A binder for this site on a DUF1330 domain-containing protein from Enterobacteriaceae faces a mixed chemical problem. The surface is mostly helical, with leucines and prolines lying among charged and amide side chains, so covering its nonpolar parts means accommodating their polar neighbours too.

The target sequence: MLHDKSAYLVGNFTITNPLLMKEYLAQAGPLVQTFGGKMVLSTDALKPLEGSAQAVFIIIQFPDMEKASSFYQSEEYAPVKQLRIEATTGGFLALTDDQSAHN

The starting binder, a nanobody: QVQLVESGGGLVQAGGSLKVSCAASGRTISDIALAWFRQAPGKEREFVSGIDYDGDTEYADSVKGRFTISRDNTKNTVSLQMDSLKPEDTAVYYCAAFDIFRSSSRRIKLIVYWGQGTQVTVSS

The predicted pose of the binder on its target:
Amino acid sequence: MLHDKSAYLVGNFTITNPLLMKEYLAQAGPLVQTFGGKMVLSTDALKPLEGSAQAVFIIIQFPDMEKASSFYQSEEYAPVKQLRIEATTGGFLALTDDQSAHN
Amino acid sequence: QVQLVESGGGLVQAGGSLKVSCAASGRTISDIALAWFRQAPGKEREFVSGIDYDGDTEYADSVKGRFTISRDNTKNTVSLQMDSLKPEDTAVYYCAAFDIFRSSSRRIKLIVYWGQGTQVTVSS
């Protein structure tokens, strides 16, 4: 309780509508910032070495799991989420902490 | 309610050109995003090109440099000029409109409209 672990929103997907994805990012970006999130990795050229994955891979770091969960569950994000769902296919979107972190 | 009607499809020889157009009614297109998608038999529908209300454009990698999207707000149409056509471009081409409404700063709504499609066939 005396330290918070960072939380990470991890996304892997294929963009099927780049125009709509652009609108999603414009709407979602300010909301991510409002909840303290920062993009720490973004690529559209993920290369799977074992197993399968989609080409787009992102990691957004949040101050803690409460902030990350609040962003995803917020009333403001709910309609913005629909833009992403319509613009993409496959993969996953997930929240995690860093269980390897020790202080 | 937006209605979209595509036209201009047909048969063309490889290396040739064709222009498809989409006429919208029920709403002006000046403040919505428009796109072309295509679907070949047995394949999933794929994005081809799009244009937003500011005129910014997007293209699939497979058509960059060969296809050009344009919008005419006066005629309420969006068009796709297709040059250097290949047999792989054979598909039904669909016009789509992505209408985003804001009822408040906390709520937006996406409505998607599709046309019926126009067949483009490129012979080798």

Numbering is sequential along each chain and follows no antibody scheme. All structures and binding effects here are computed estimates that only experiments could confirm. Each round mutates the best binder so far, called the template, and is compared with it.

For the R107I/L110S variant, the predicted strength of binding shrinks. In CDR3, I107 finds target E23, Q27, P79 and L83, where arginine had no steady partner. The small, polar S110 keeps only L83, giving up target L20 and E86. The new packing may not repay that loss, though the two effects cannot be separated. The starting design remains the template.

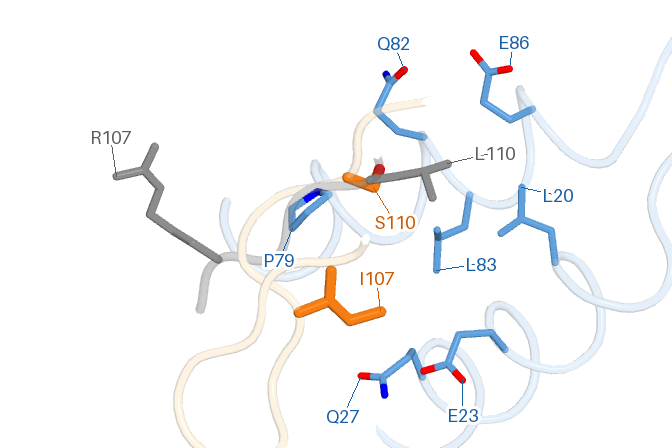
R107I/L110S near target L20, E23, Q27, P79, L83 and E86, with old side chains gray, new ones orange and target residues blue. These views use one predicted model apiece and draw its polar contacts as dashes; the discussion ignores those that don't recur across predictions.

Trying G50T/D52E, we see binding drop sharply, per model. Both original CDR2 residues only graze target L19, and the variant has no reliable docking arrangement. Each replacement is larger, so crowding is a plausible cause. Neither is kept.

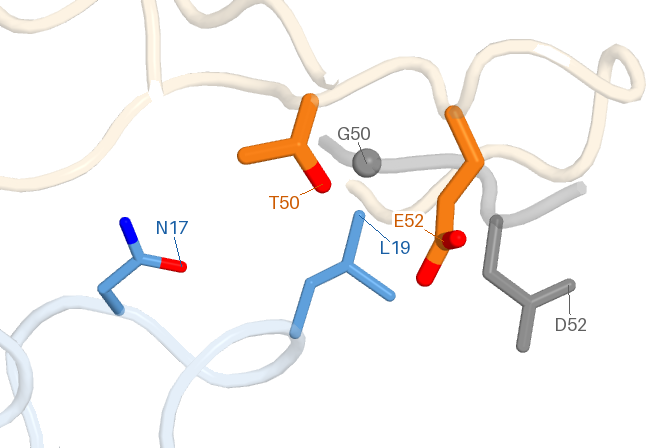
G50T/D52E beside target N17 and L19.

Once E58V/L110D is introduced, the binder is predicted to be neither tighter nor weaker. V58 in CDR2 loosens the glutamate's packing on target P18 and L19, and D110 has no steady partner. Meanwhile, binder F98 reaches target L19 and binder I108 reaches Q82 and E86, perhaps compensating. The leucine at 110 thus appears dispensable in this setting. The template stays.

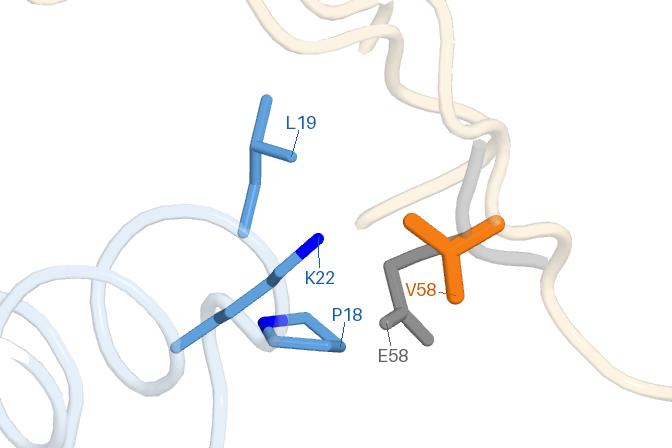
E58V beside target P18, L19 and K22.

Given L34W/F98L, the model would expect greatly diminished binding. In the template, L34 of CDR1 brushes target L19, and F98 of CDR3 rests on target L20. The variant cannot be placed with confidence. A bulky tryptophan could disturb the nanobody's packing, or losing the ring could uncover L20. Both mutations are dropped.

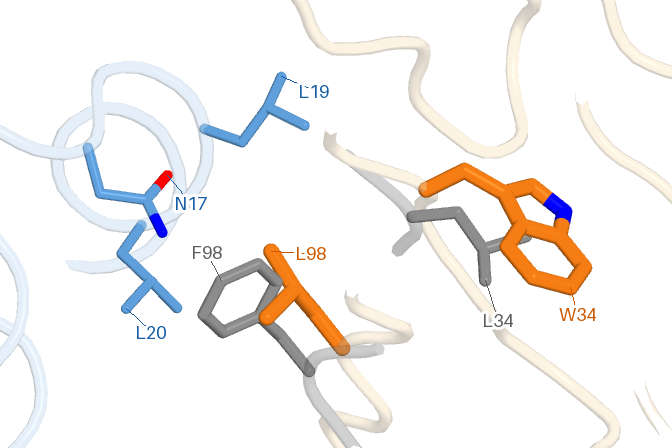
L34W/F98L near target N17, L19 and L20.

The thing to know about E58F/I108L is that it strengthens the modelled interaction. F58 retains the glutamate's contacts with target P18 and L19 and adds K22, while binder D54 gains a salt bridge to that lysine. A phenyl ring is a reasonable match for proline, leucine and the hydrocarbon stem of lysine. In CDR3, L108 keeps target P79 and L83 and trades V80 for Q27. The pair is carried forward as the new template.

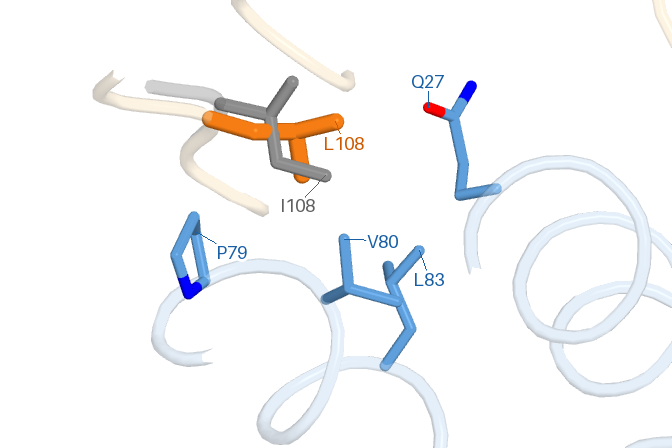
I108L among target Q27, P79, V80 and L83.

With F58N/F98R, the binder may well bind the target far less avidly. The two rings had covered target P18, L19, L20 and K22, and without them no dependable pose emerges. An amide and a charged group are probably poor covers for this largely nonpolar patch, so the template stands.

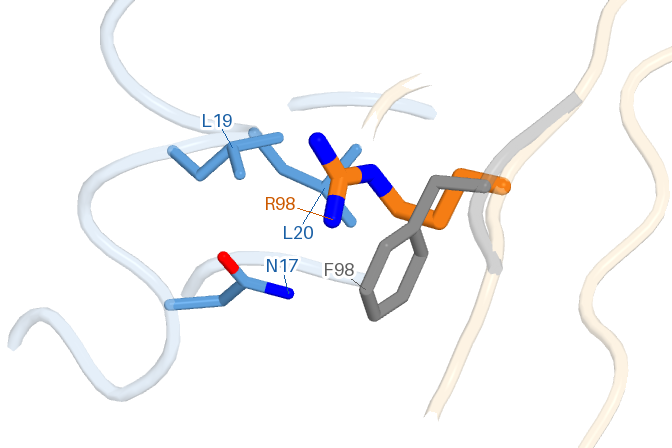
F98R near target N17, L19 and L20, with the variant laid onto the template's pose.

For the L34I/F98Y variant, the computed strength of binding grows. I34 skims target L19 just as leucine did. Y98 preserves the ring's packing on target L20 and adds a hydrogen bond to N17, a natural role for tyrosine where a nonpolar patch meets an amide. That bond is the visible change, but this pairing cannot show that it causes the gain. Both mutations enter the template.

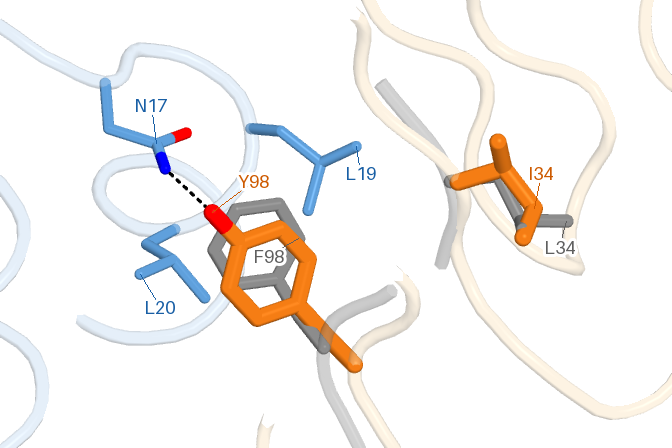
L34I/F98Y beside target N17, L19 and L20.

We try Y98F/L108F, and binding holds steady, per model. F98 stays on target L20 but loses the hydrogen bond to N17, and the bond from binder Y53 to target E23 also disappears. F108 adds target V80 to the leucine's partners, Q27, P79 and L83. Either the extra packing offsets the lost bonds or they matter little. The template is unchanged.

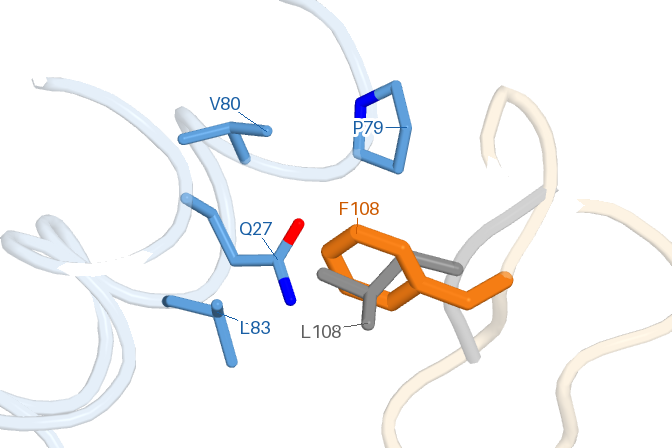
L108F against target Q27, P79, V80 and L83.

Once R102A is introduced, the nanobody becomes a much weaker binder in the prediction, with no convincing placement. This CDR3 arginine makes only glancing contact with target Q27, which does not explain so large an effect. It might support the loop's shape or complement the acidic surface nearby. R102 stays.

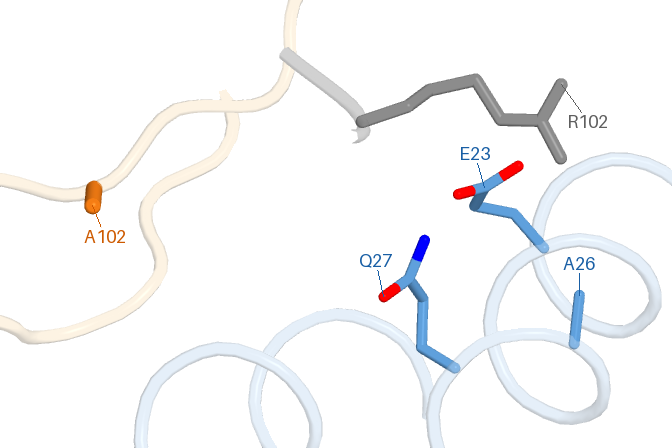
R102A near target E23, A26 and Q27, with the variant laid onto the template's pose.

Given D56A, the model would expect essentially unaltered binding. The CDR2 aspartate forms a salt bridge with target K22, which alanine hardly reaches. Exposed ion pairs often contribute little because water solvates the separated charges well, and binder D54 already serves the same lysine. The template keeps D56.

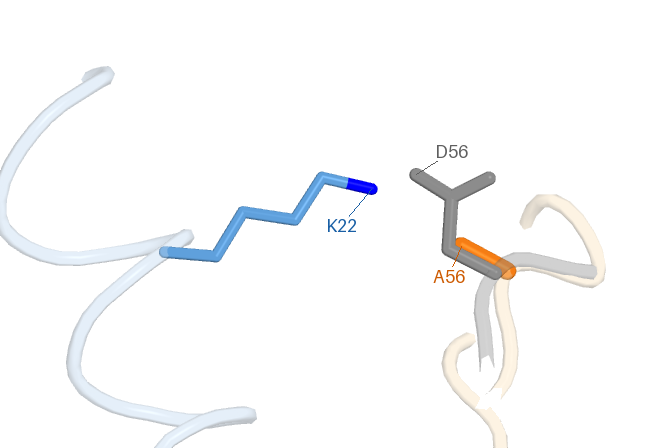
D56A beside target K22.

What matters about V112T is that it strengthens the predicted interaction. Valine at this CDR3 position has no steady target contact in the template, while threonine, similar in shape but bearing a hydroxyl, lightly touches target E86. Elsewhere, binder Y98 gains packing on target L19, and binder R107 forms a salt bridge with target E75. The benefit may therefore come indirectly, through how the loop settles. T112 joins the template.

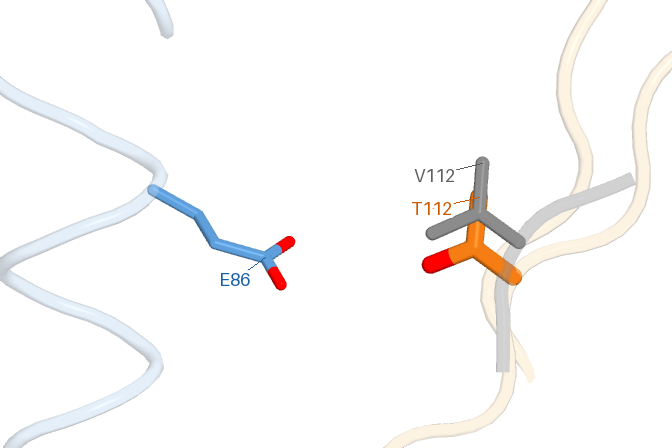
V112T beside target E86.

With F58E, the binder may well hold the target less avidly. Glutamate still packs on target P18 and L19 but loses K22, despite its complementary charge. The D54 salt bridge to target K22, the Y53 bond to target E23 and Y98's packing on target L19 go too. This single reversion isolates a predicted benefit of phenylalanine, which seems to help seat its neighbours. F58 is retained.

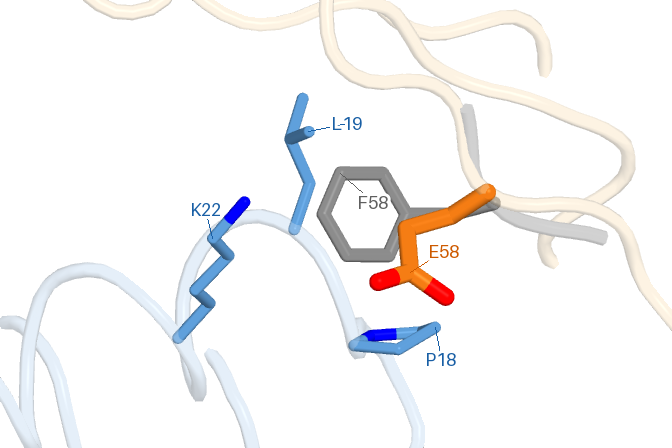
F58E against target P18, L19 and K22.

For the G50Y/R102S variant, the modelled strength of binding shrinks drastically, and the pose becomes uncertain. Tyrosine adds great bulk where glycine lies close to target L19, and serine replaces an arginine that now hydrogen-bonds to target Q27. Since R102A alone is so costly, we cannot assume that position 50 is responsible. Neither mutation is adopted.

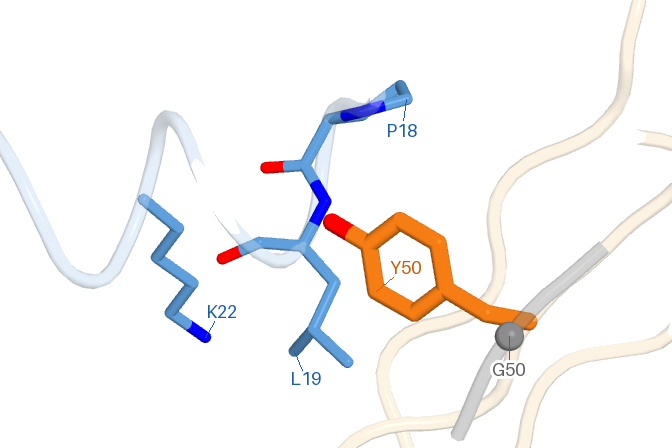
G50Y near target P18, L19 and K22.

When we try F58H, binding drops steeply, per model. Histidine only grazes target P18, L19 and K22, all of which phenylalanine packs against, and binder Y53 exchanges its hydrogen bond to target E23 for simple packing. Aromaticity alone seems insufficient, as the smaller, more polar ring covers the patch poorly. The contacts do not fully explain why the penalty exceeds glutamate's. The template stands.

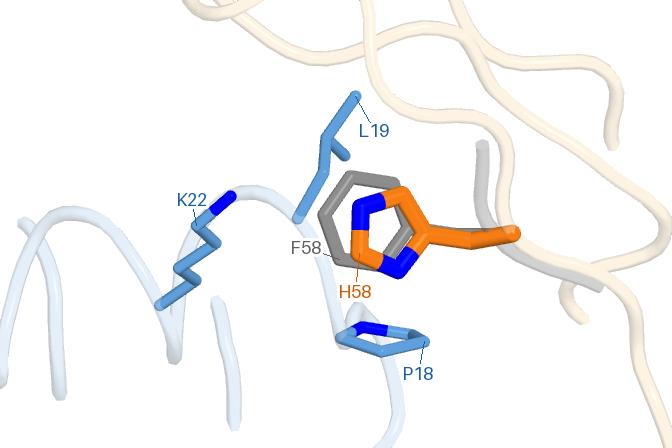
F58H beside target P18, L19 and K22.

Once R102Q/R107I is introduced, the nanobody becomes a weaker binder by prediction. Q102 loses the hydrogen bond to target Q27. I107 packs on target P79 but surrenders everything arginine did at target E75, including a salt bridge and a backbone hydrogen bond. Removing two positive charges near an acidic surface could account for the decline. Both arginines stay.

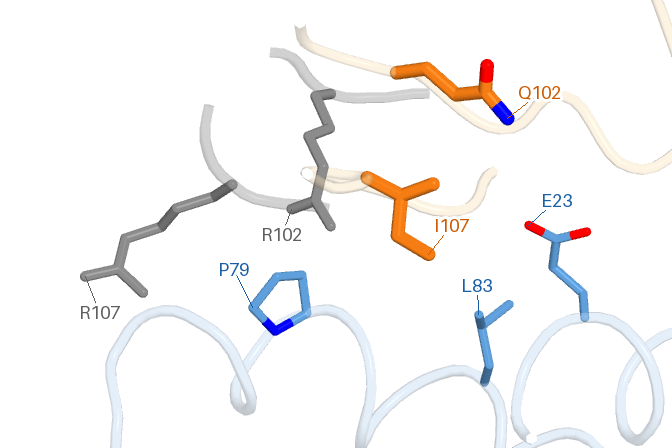
R102Q/R107I near target E23, P79 and L83, with the old binder laid onto the new pose.

Given Y98F/R107E, the model would expect binding that is about the same. F98 keeps target L20 but loses N17 and L19, while E107 leaves target E75 and just brushes P79. However, binder R106 takes over the salt bridge to E75, and framework residue F47 picks up target L19. Such substitution by neighbours may explain why even a charge reversal is tolerated. The template is unchanged.

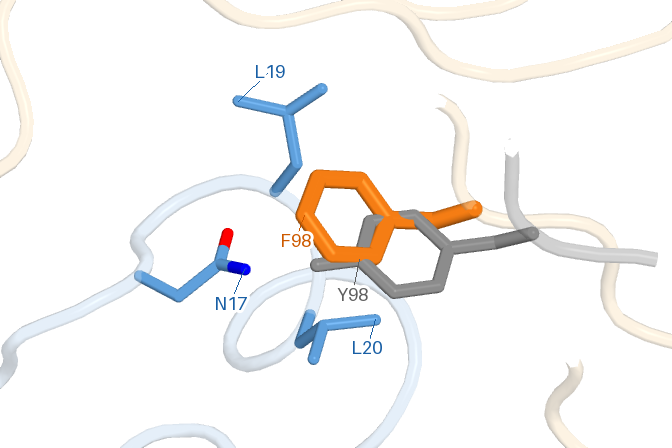
Y98F beside target N17, L19 and L20.

The thing to know about I34V/T112D is that it greatly weakens the computed interaction. V34 loses the light touch on target L19, and the binder shifts, leaving D112 near target Q33 instead of E86. The Y53 and R102 hydrogen bonds to target E23 and Q27 vanish. Repulsion between aspartate and E86 is one possible cause, and reduced packing at position 34 is another. Neither mutation is kept.

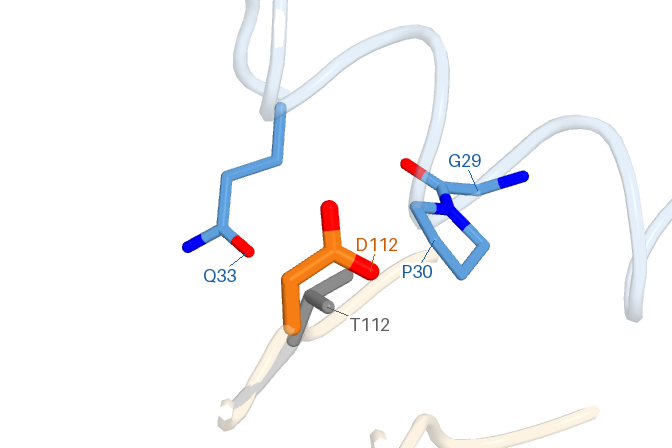
T112D near target G29, P30 and Q33, with the old binder laid onto the new pose.

The best design overall carries L34I/E58F/F98Y/I108L/V112T. It is predicted to bind far better than the start, with a confidently modelled interface.

Its sequence: QVQLVESGGGLVQAGGSLKVSCAASGRTISDIAIAWFRQAPGKEREFVSGIDYDGDTFYADSVKGRFTISRDNTKNTVSLQMDSLKPEDTAVYYCAAYDIFRSSSRRLKLITYWGQGTQVTVSS

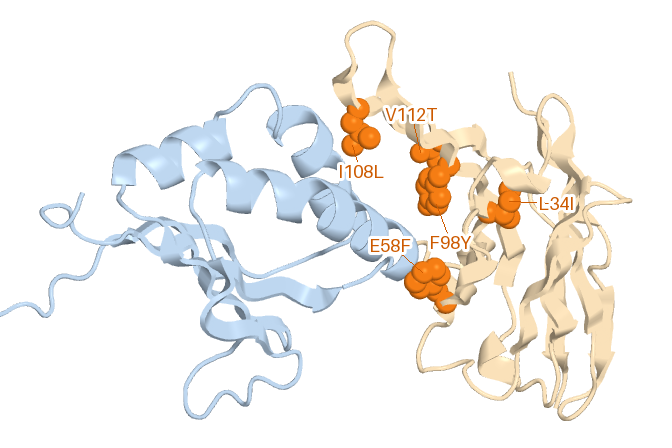
The final complex, with the target pale blue, the binder pale orange and side chains that differ from the start shown as orange spheres.

The predictions favor a binder that covers two nonpolar patches. Over target P18, L19, L20 and the stem of K22, they favor phenylalanine at binder position 58 and a ring at 98, where tyrosine also reaches target N17 but phenylalanine can serve. Over target P79, V80 and L83, they favor a substantial hydrophobic side chain at 108, such as leucine or phenylalanine.

Around these patches, they favor arginine at 102, facing target Q27, and threonine over valine at 112, near target E86. Target E75 can take its positive partner from either binder 106 or 107. Binder aspartates 52, 54 and 56 surround target K22, although the one at 56 appears expendable.

The clearest things to avoid, by these predictions, are histidine or glutamate at 58 and alanine at 102. Larger residues at 50 and 52, tryptophan at 34, nonaromatic residues at 98 and aspartate at 112 also deserve caution, though each is seen only alongside another mutation.